Substitutions in a minibinder against methionine sulfoxide reductase B3

The target site mixes exposed aromatic rings, glycine-rich loops and charged side chains, so a binder must cover nonpolar surface while accommodating polar groups. It lies on the MsrB domain of peptide methionine sulfoxide reductase B3 from Arabidopsis thaliana. All structures and binding effects here are computed predictions, not experimental findings.

Target sequence: DEEWRAILSPEQFRILRQKGTEYPGTGEYVNFDKEGVYGCVGCNAPLYKSTTKFNAGCGWPAFFEGIPGAITRTTDPDGRRIEINCATCGGHLGHVFKGEGFATPTDERHCVNSVSLKFTPA

Starting binder, a helical design of 67 residues: GQPYIDVDKVLDEVADFVMDNPGAPWEEFLELMLRMEKADDEGNYEEVRRVLKQFEELREKFLRENQ

In silico complex, binder last:
Amino acid sequence: DEEWRAILSPEQFRILRQKGTEYPGTGEYVNFDKEGVYGCVGCNAPLYKSTTKFNAGCGWPAFFEGIPGAITRTTDPDGRRIEINCATCGGHLGHVFKGEGFATPTDERHCVNSVSLKFTPA
Amino acid sequence: GQPYIDVDKVLDEVADFVMDNPGAPWEEFLELMLRMEKADDEGNYEEVRRVLKQFEELREKFLRENQ
């Protein structure tokens, strides 16, 4: 992990590799609305298209669907939450919540730390 | 002695609460999180305790209003 520390800022490392959570409302992509693709900040794998981003009002960027094959899910040890990770490098992205009643195709909220993401414009 | 407050743990728990609850007043929680962080950096234990109580009050108010 010395290589990750050399590439990532301390906050990026805390979140991506140590499973931290951004403070609400502080992330670069919370109110970001440009068209493009969000990739993993650590490995550049594409994770979310801008077309799946929606406003959940929660203080973090939210997506209703990941790019096929890009996201893995792991139930937290307490069984309450589902962690989502970059399928390529295992980097911590955040958590996914289901059935909250949002008017989206999936009714899922991938609630993702902005610090885990790197945007590439279309 | 005053009881110790693990500020890092409290801040993690507050962030998790806000993420778990999409209707939560995250702006108010963020303001309190920043106050607690500053108070902890300054060693102002009385302010840390005050902010902790305000977290508890804000959380209780939200849960009661959204039952």
């Amino acid at each position: 992990d010395e290589e990750w520390r050399a590439i990532l800022s301390p906050e990026q490392f805390r979140i991506l590799r140590q499973k931290g959570t951004e403070y609400p409302g502080t992330g670069e992509y919370v109110n970001f609305d440009k068209e493009g693709v969000y990739g993993c900040v650590g490995c550049n794998a594409p994770l979310y298209k801008s077309t799946t981003k929606f406003n959940a009002g929660c203080g973090w960027p939210a997506f209703f669907e990941g790019i096929p094959g890009a996201i893995t899910r792991t139930t937290d040890p307490d069984g309450r939450r589902i962690e989502i990770n970059c399928a390529t490098c295992g980097g911590h992205l955040g958590h996914v919540f289901k059935g909250e009643g949002f008017a989206t195709p999936t009714d899922e909220r991938h609630c993702v730390n902005s610090v885990s993401l790197k945007f590439t414009p279309a | 002695g005053q009881p110790y407050i693990d500020v890092d743990k409290v801040l993690d728990e507050v962030a998790d609460f806000v993420m778990d609850n999409p209707g939560a007043p995250w702006e108010e929680f963020l303001e309190l999180m920043l106050r607690m962080e500053k108070a902890d950096d300054e060693g102002n234990y009385e302010e840390v305790r005050r902010v902790l109580k305000q977290f508890e009050e804000l959380r209780e108010k939200f849960l009661r209003e959204n039952q």

Each trial modifies the baseline, the best design so far. Target residues are marked as such; all others belong to the binder.

Trial 1 puts threonine in place of Asp16 and isoleucine in place of Val18 in helix 1, with valine for Leu30 and aspartate for Glu37 in helix 2. Predicted binding is reduced. The original residues meet target Arg81, Trp60 and Tyr23, among others. The variant cannot be placed reliably, so the cause is unresolved.

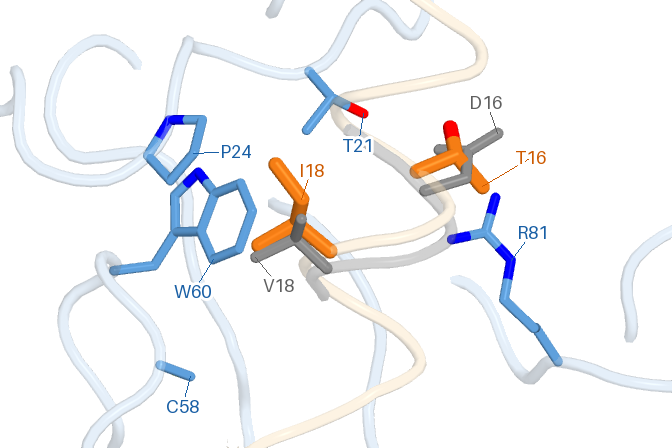
Isoleucine for Val18 and threonine for Asp16 near target Trp60 and Arg81, with old side chains gray, new ones orange and target residues blue. Here and below, any dashes link polar atoms that lie close in one sampled model; the text goes by what most predictions agree on, which may be fewer bonds.

Trial 2 tests glutamate in place of Asp12 and tryptophan in place of Asp16, leaving predicted binding essentially unchanged. Both new helix 1 residues hydrogen-bond to target Thr21, but salt bridges from Asp16 to target Arg81 and Asp20 to target Arg80 disappear. Gains and losses may cancel.

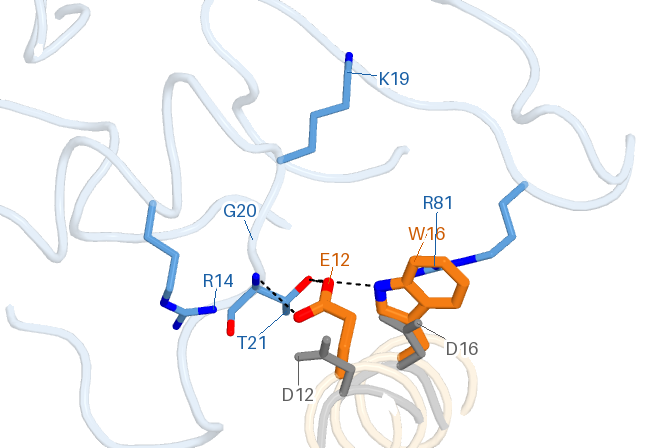
Tryptophan for Asp16 and glutamate for Asp12, with target Arg14, Thr21 and Arg81.

In trial 3, with tyrosine in place of Asp40 in helix 2, predicted binding is unchanged. Neither residue keeps contact with the target.

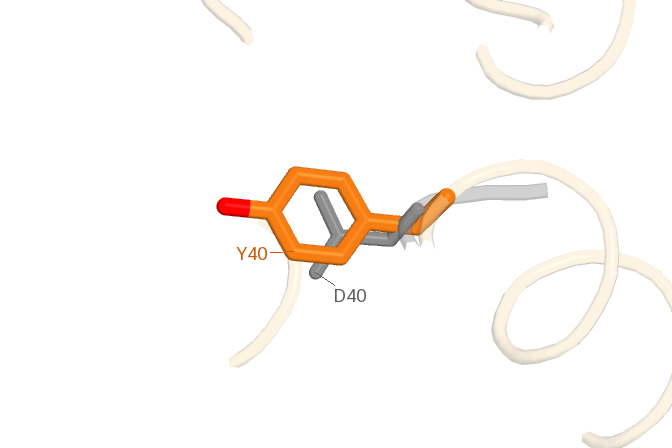
Tyrosine for Asp40, with no target residue nearby.

Trial 4 puts isoleucine in place of Ala15 in helix 1. Predicted binding is improved. Alanine meets only target Thr21, while isoleucine also reaches target Tyr23 and Trp60, probably filling space beside their rings. Elsewhere, Pro22 gains contact with target Glu100, and Asp20 leaves target Phe97. This becomes the baseline.

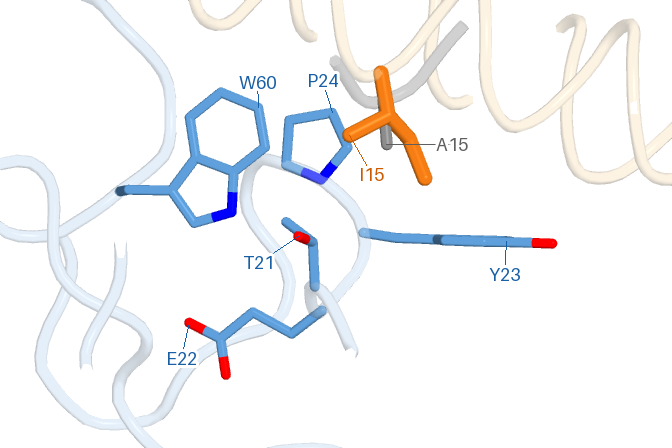
Isoleucine for Ala15, with target Thr21, Tyr23 and Trp60.

Trial 5, glutamate in place of Ala24 in the loop after helix 1, reduces predicted binding. Either residue only grazes target Gly57, but Pro22 loses contact with target Glu100. Repulsion between the glutamates is possible, though the contacts do not establish it.

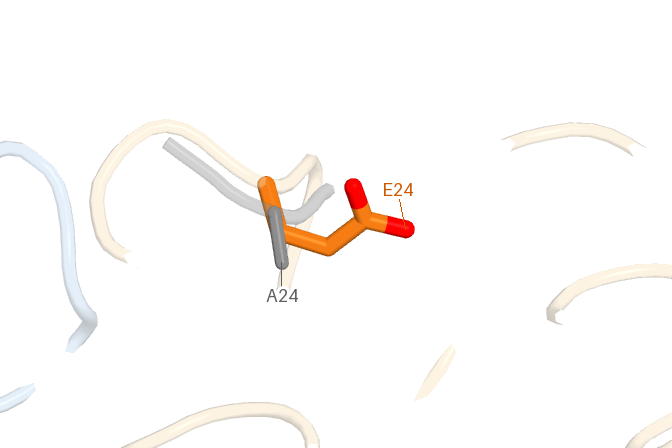
Glutamate for Ala24, with no target residue close enough to draw.

Trial 6 places tryptophan at Glu37, and predicted binding is reduced. Glutamate lies against target Tyr23 and hydrogen-bonds to it, whereas the bulky indole hardly reaches it. That lost pairing is a likely cause, although Pro22 also loses target Glu100.

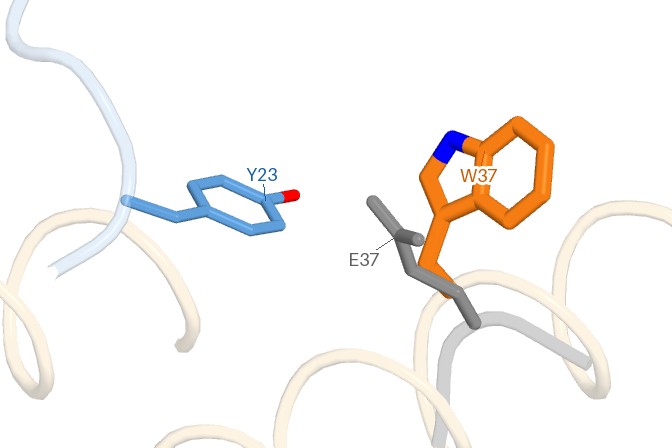
Tryptophan for Glu37, beside target Tyr23.

Trial 7 puts glutamate in place of Tyr45 in helix 3. Predicted binding holds level, consistent with neither residue engaging the target.

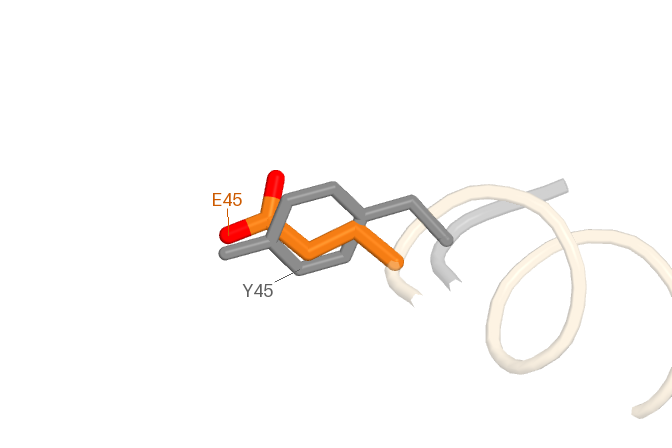
Glutamate for Tyr45, with no target residue nearby.

Trial 8 combines glutamine in place of Ile15, threonine for Met19, methionine for Asp20 and tryptophan for Glu37. Predicted binding is greatly reduced. In the baseline, Met19 of helix 1 nestles among target Trp60, His95, Phe97 and Cys111, and Asp20 pairs with target Arg80 and Arg81. Both nonpolar packing and charge pairing may suffer, but no dependable bound structure emerges.

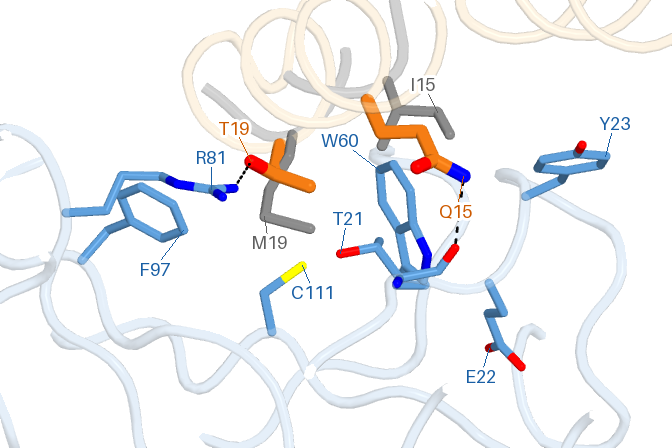
Threonine for Met19 and glutamine for Ile15, with target Tyr23, Trp60 and Phe97.

Trial 9 introduces valine in place of Pro22, serine for Ala24, valine for Leu30 and isoleucine for Leu34. Predicted binding is reduced. Val22 keeps target Phe102 and Arg109 but loses Glu100. Val30 trades target Tyr23 and Thr26 for Pro24, Ile34 leaves target Tyr23, and Met19 leaves target Cys111. Thinner coverage of the tyrosine may contribute.

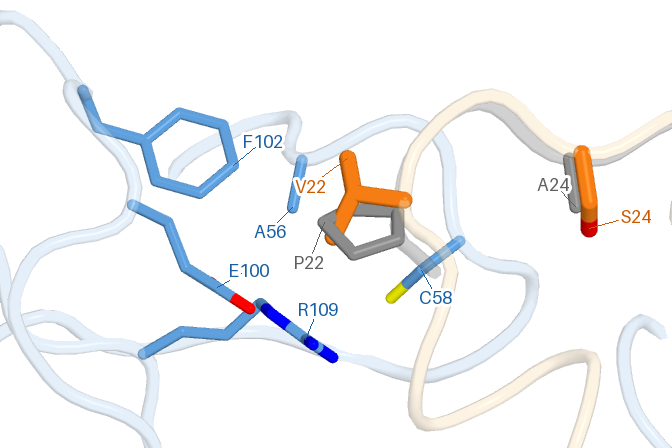
Valine for Pro22 and serine for Ala24, with target Glu100, Phe102 and Arg109.

In trial 10, glycine in place of Pro22 reduces predicted binding. Proline rests against target Glu100, Phe102 and Arg109, while glycine makes only glancing contacts. Lost packing and a looser loop probably outweigh Asp20 regaining target Phe97.

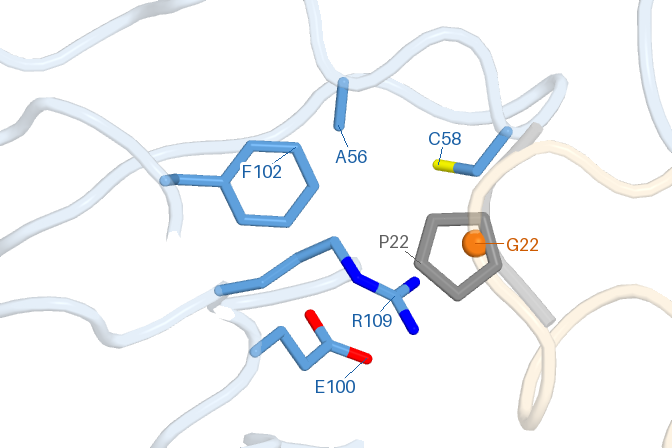
Glycine for Pro22, with target Glu100, Phe102 and Arg109.

Trial 11 tests glutamate in place of Asp16, and predicted binding is unchanged. The longer acid preserves packing and the salt bridge with target Arg81. A backbone hydrogen bond to that arginine goes, as does Met19's contact with target Cys111, without evident cost.

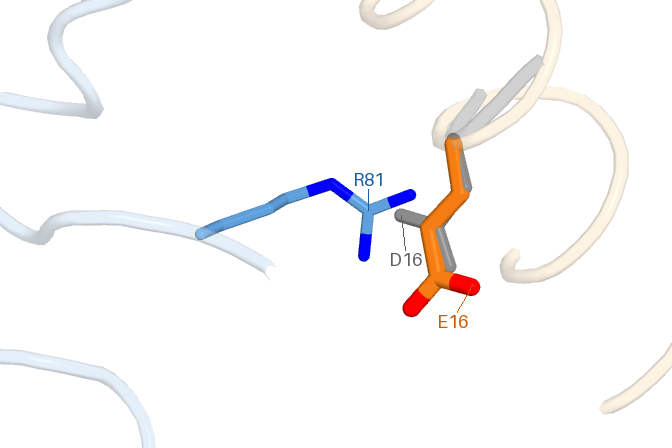
Glutamate for Asp16, beside target Arg81.

Trial 12 pairs valine in place of Ile15 with tyrosine in place of Ala24. Predicted binding is reduced. Valine keeps isoleucine's partners, Tyr24 merely brushes target Gly57, and Pro22 shifts from target Glu100 to Cys58. Either poorer filling at 15 or a disturbed loop could be responsible.

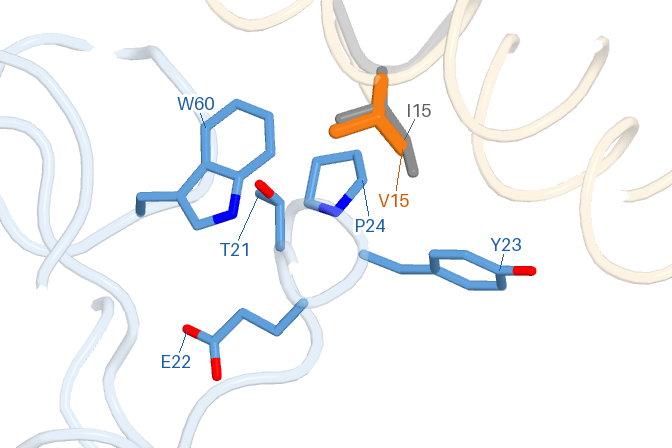
Valine for Ile15, with target Thr21, Tyr23 and Trp60.

Trial 13 puts leucine in place of Val18, with asparagine for Asp20, valine for Leu34 and leucine for Glu37. Predicted binding is sharply reduced. Leu18 retains target Pro24 and Trp60, but neutral Asn20 forfeits the arginine salt bridges. Target Tyr23 loses packing from position 34 and the hydrogen bond from 37, and Leu30 leaves target Thr26. These losses plausibly add up.

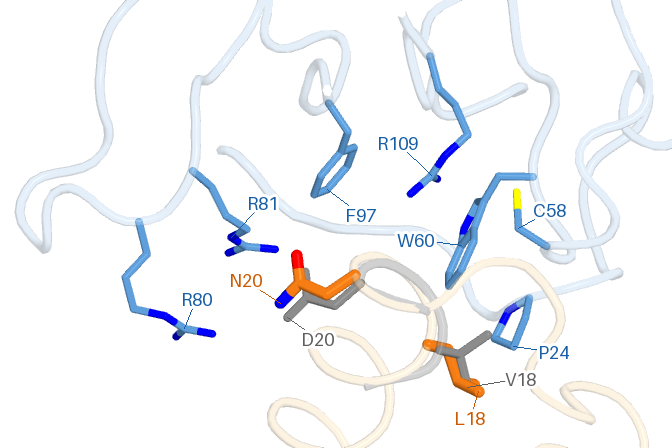
Asparagine for Asp20 and leucine for Val18, with target Trp60, Arg80 and Arg81.

Trial 14 pairs phenylalanine in place of Asp16 with tyrosine in place of Trp26 in helix 2. Predicted binding is improved. Phe16 gives up polar bonds to target Arg81 but still lies against it and adds target His95. Tyr26 keeps target Pro24, Gly25, Cys58 and Gly59 and adds Gly57; glycines leave backbone exposed for a flat ring to cover. Met19 loses target Cys111. Either substitution could explain the gain, and both enter the baseline.

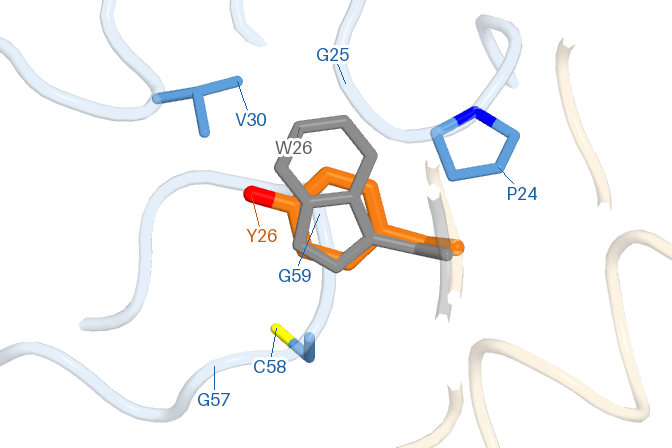
Tyrosine for Trp26, with target Pro24, Gly25, Gly57, Cys58 and Gly59.

Trial 15 combines methionine in place of Phe16, leucine for Val18, histidine for Pro22 and threonine for Ala24. Predicted binding is greatly reduced. Met16 loses target His95, and His22 exchanges target Arg109 for Glu100, while Leu18 keeps valine's partners. A backbone hydrogen bond from Thr24 to target Gly57 and Met19's new contact with target Thr21 apparently cannot compensate.

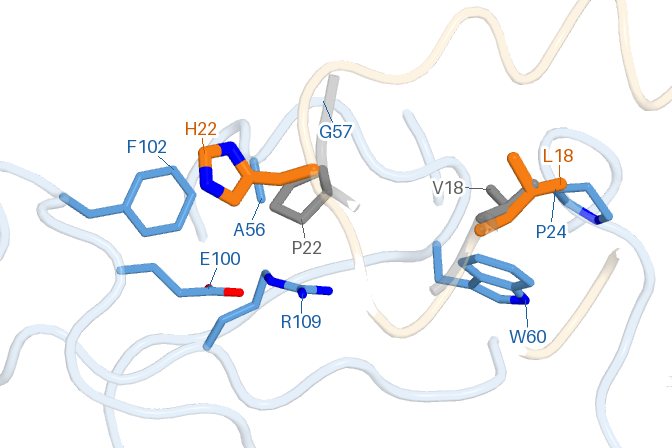
Histidine for Pro22 and leucine for Val18, with target Trp60, Phe102 and Arg109.

Trial 16 combines serine in place of Pro3 near the amino terminus, valine for Pro22, and, in helix 3, arginine for Glu46 and threonine for Val51. Predicted binding is improved. Val22 meets target Phe102 and Arg109 just as proline does, the other positions have no lasting target contact, and Gly23 loses a backbone hydrogen bond to target Gly57. The contacts do not explain the gain. All four substitutions join the baseline.

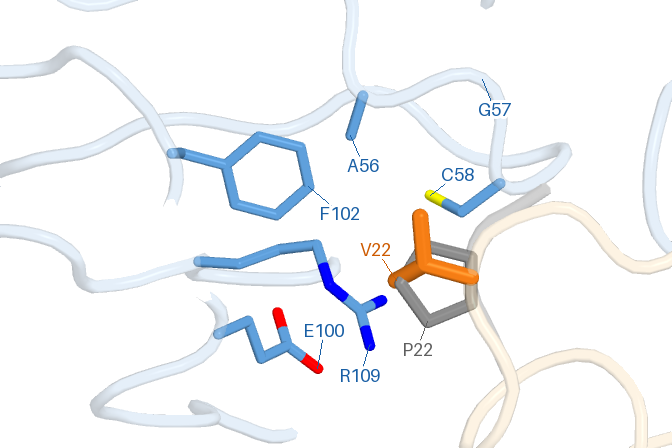
Valine for Pro22, with target Gly57, Phe102 and Arg109.

Trial 17 introduces aspartate in place of Val18, glutamate for Met19, and tyrosine for both Val22 and Glu37. Predicted binding is greatly reduced, and the bound arrangement is uncertain. Val18 and Met19 both cover target Trp60 in the baseline, so the cost of burying acids there is a plausible contributor.

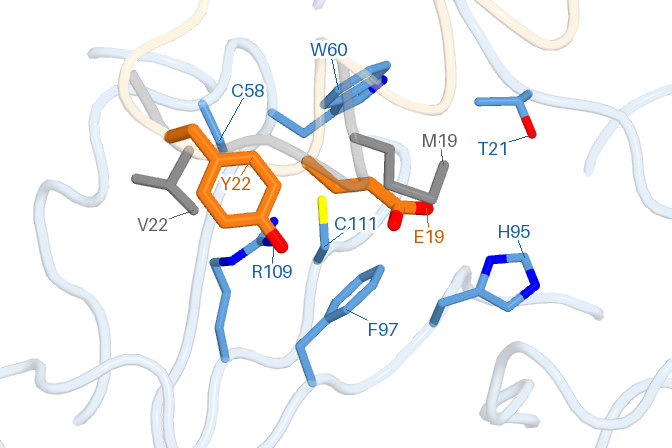
Tyrosine for Val22 and glutamate for Met19, overlaid on the baseline pose near target Trp60, Phe97 and Arg109.

In trial 18, tyrosine in place of Phe16, phenylalanine for Met19, aspartate for Tyr26 and glutamine for Glu37 sharply reduce predicted binding. A rigid ring may crowd the methionine's pocket, and aspartate may cover the target's glycine-rich loops poorly. Without a trustworthy modelled complex, both ideas remain conjecture.

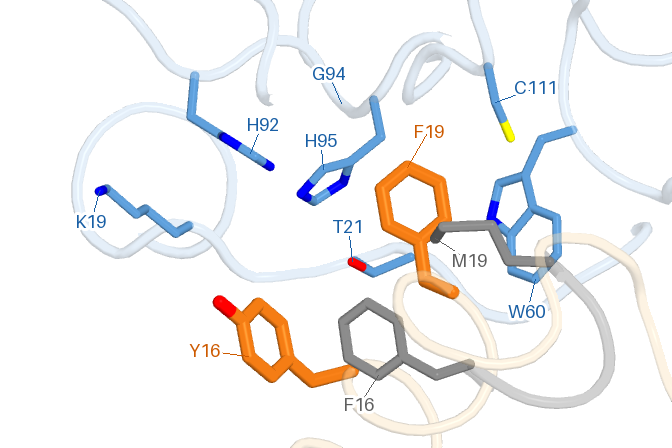
Phenylalanine for Met19 and tyrosine for Phe16, with target Trp60, His95 and Cys111.

Trial 19 puts tyrosine in place of Leu52 in helix 3. Predicted binding is unchanged, and neither side chain has a persistent target partner.

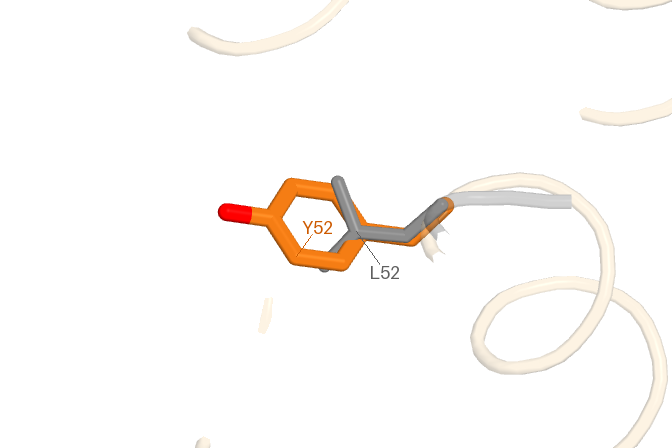
Tyrosine for Leu52, with no target residue nearby.

The best design comes from trial 16 and carries Ser3, Ile15, Phe16, Val22, Tyr26, Arg46 and Thr51. Its predicted binding is greatly improved over the start, and its interface is modelled with confidence.

Final sequence: GQSYIDVDKVLDEVIFFVMDNVGAPYEEFLELMLRMEKADDEGNYREVRRTLKQFEELREKFLRENQ

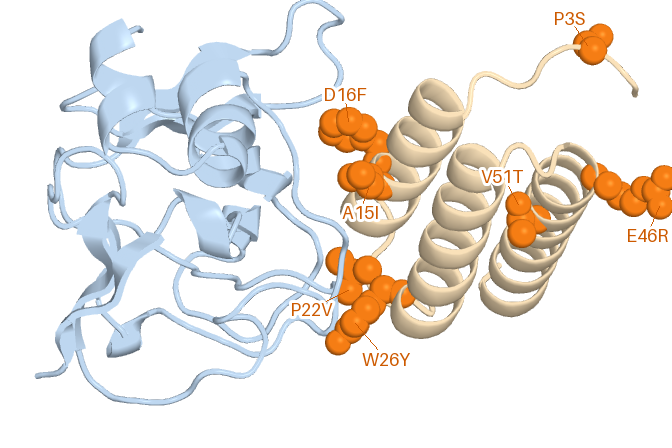
The final complex, with the target pale blue, the binder pale orange and side chains that differ from the start as orange spheres.

The predictions favor a nonpolar helix 1 face around target Trp60. Isoleucine at 15 is the only individually isolated gain. Beside it, Val18 covers target Pro24, and flexible Met19 fits among target Trp60, His95 and Phe97 while its backbone bonds to target Arg109. Position 16 accepts acidic or aromatic side chains against target Arg81, with phenylalanine in the best design, while Asp20 supplies a salt bridge.

Beyond that helix, they favor compact proline or valine at 22 against target Phe102 and Arg109, and an aromatic ring at 26 over the glycine-rich loops. Leu30, Met33, Leu34 and hydrogen-bonding Glu37 surround target Tyr23. The predictions disfavor glycine at 22, glutamate at 24 and tryptophan at 37. Combined substitutions also caution, less specifically, against polar residues at 15, 18 and 19 and shorter side chains at 30 and 34.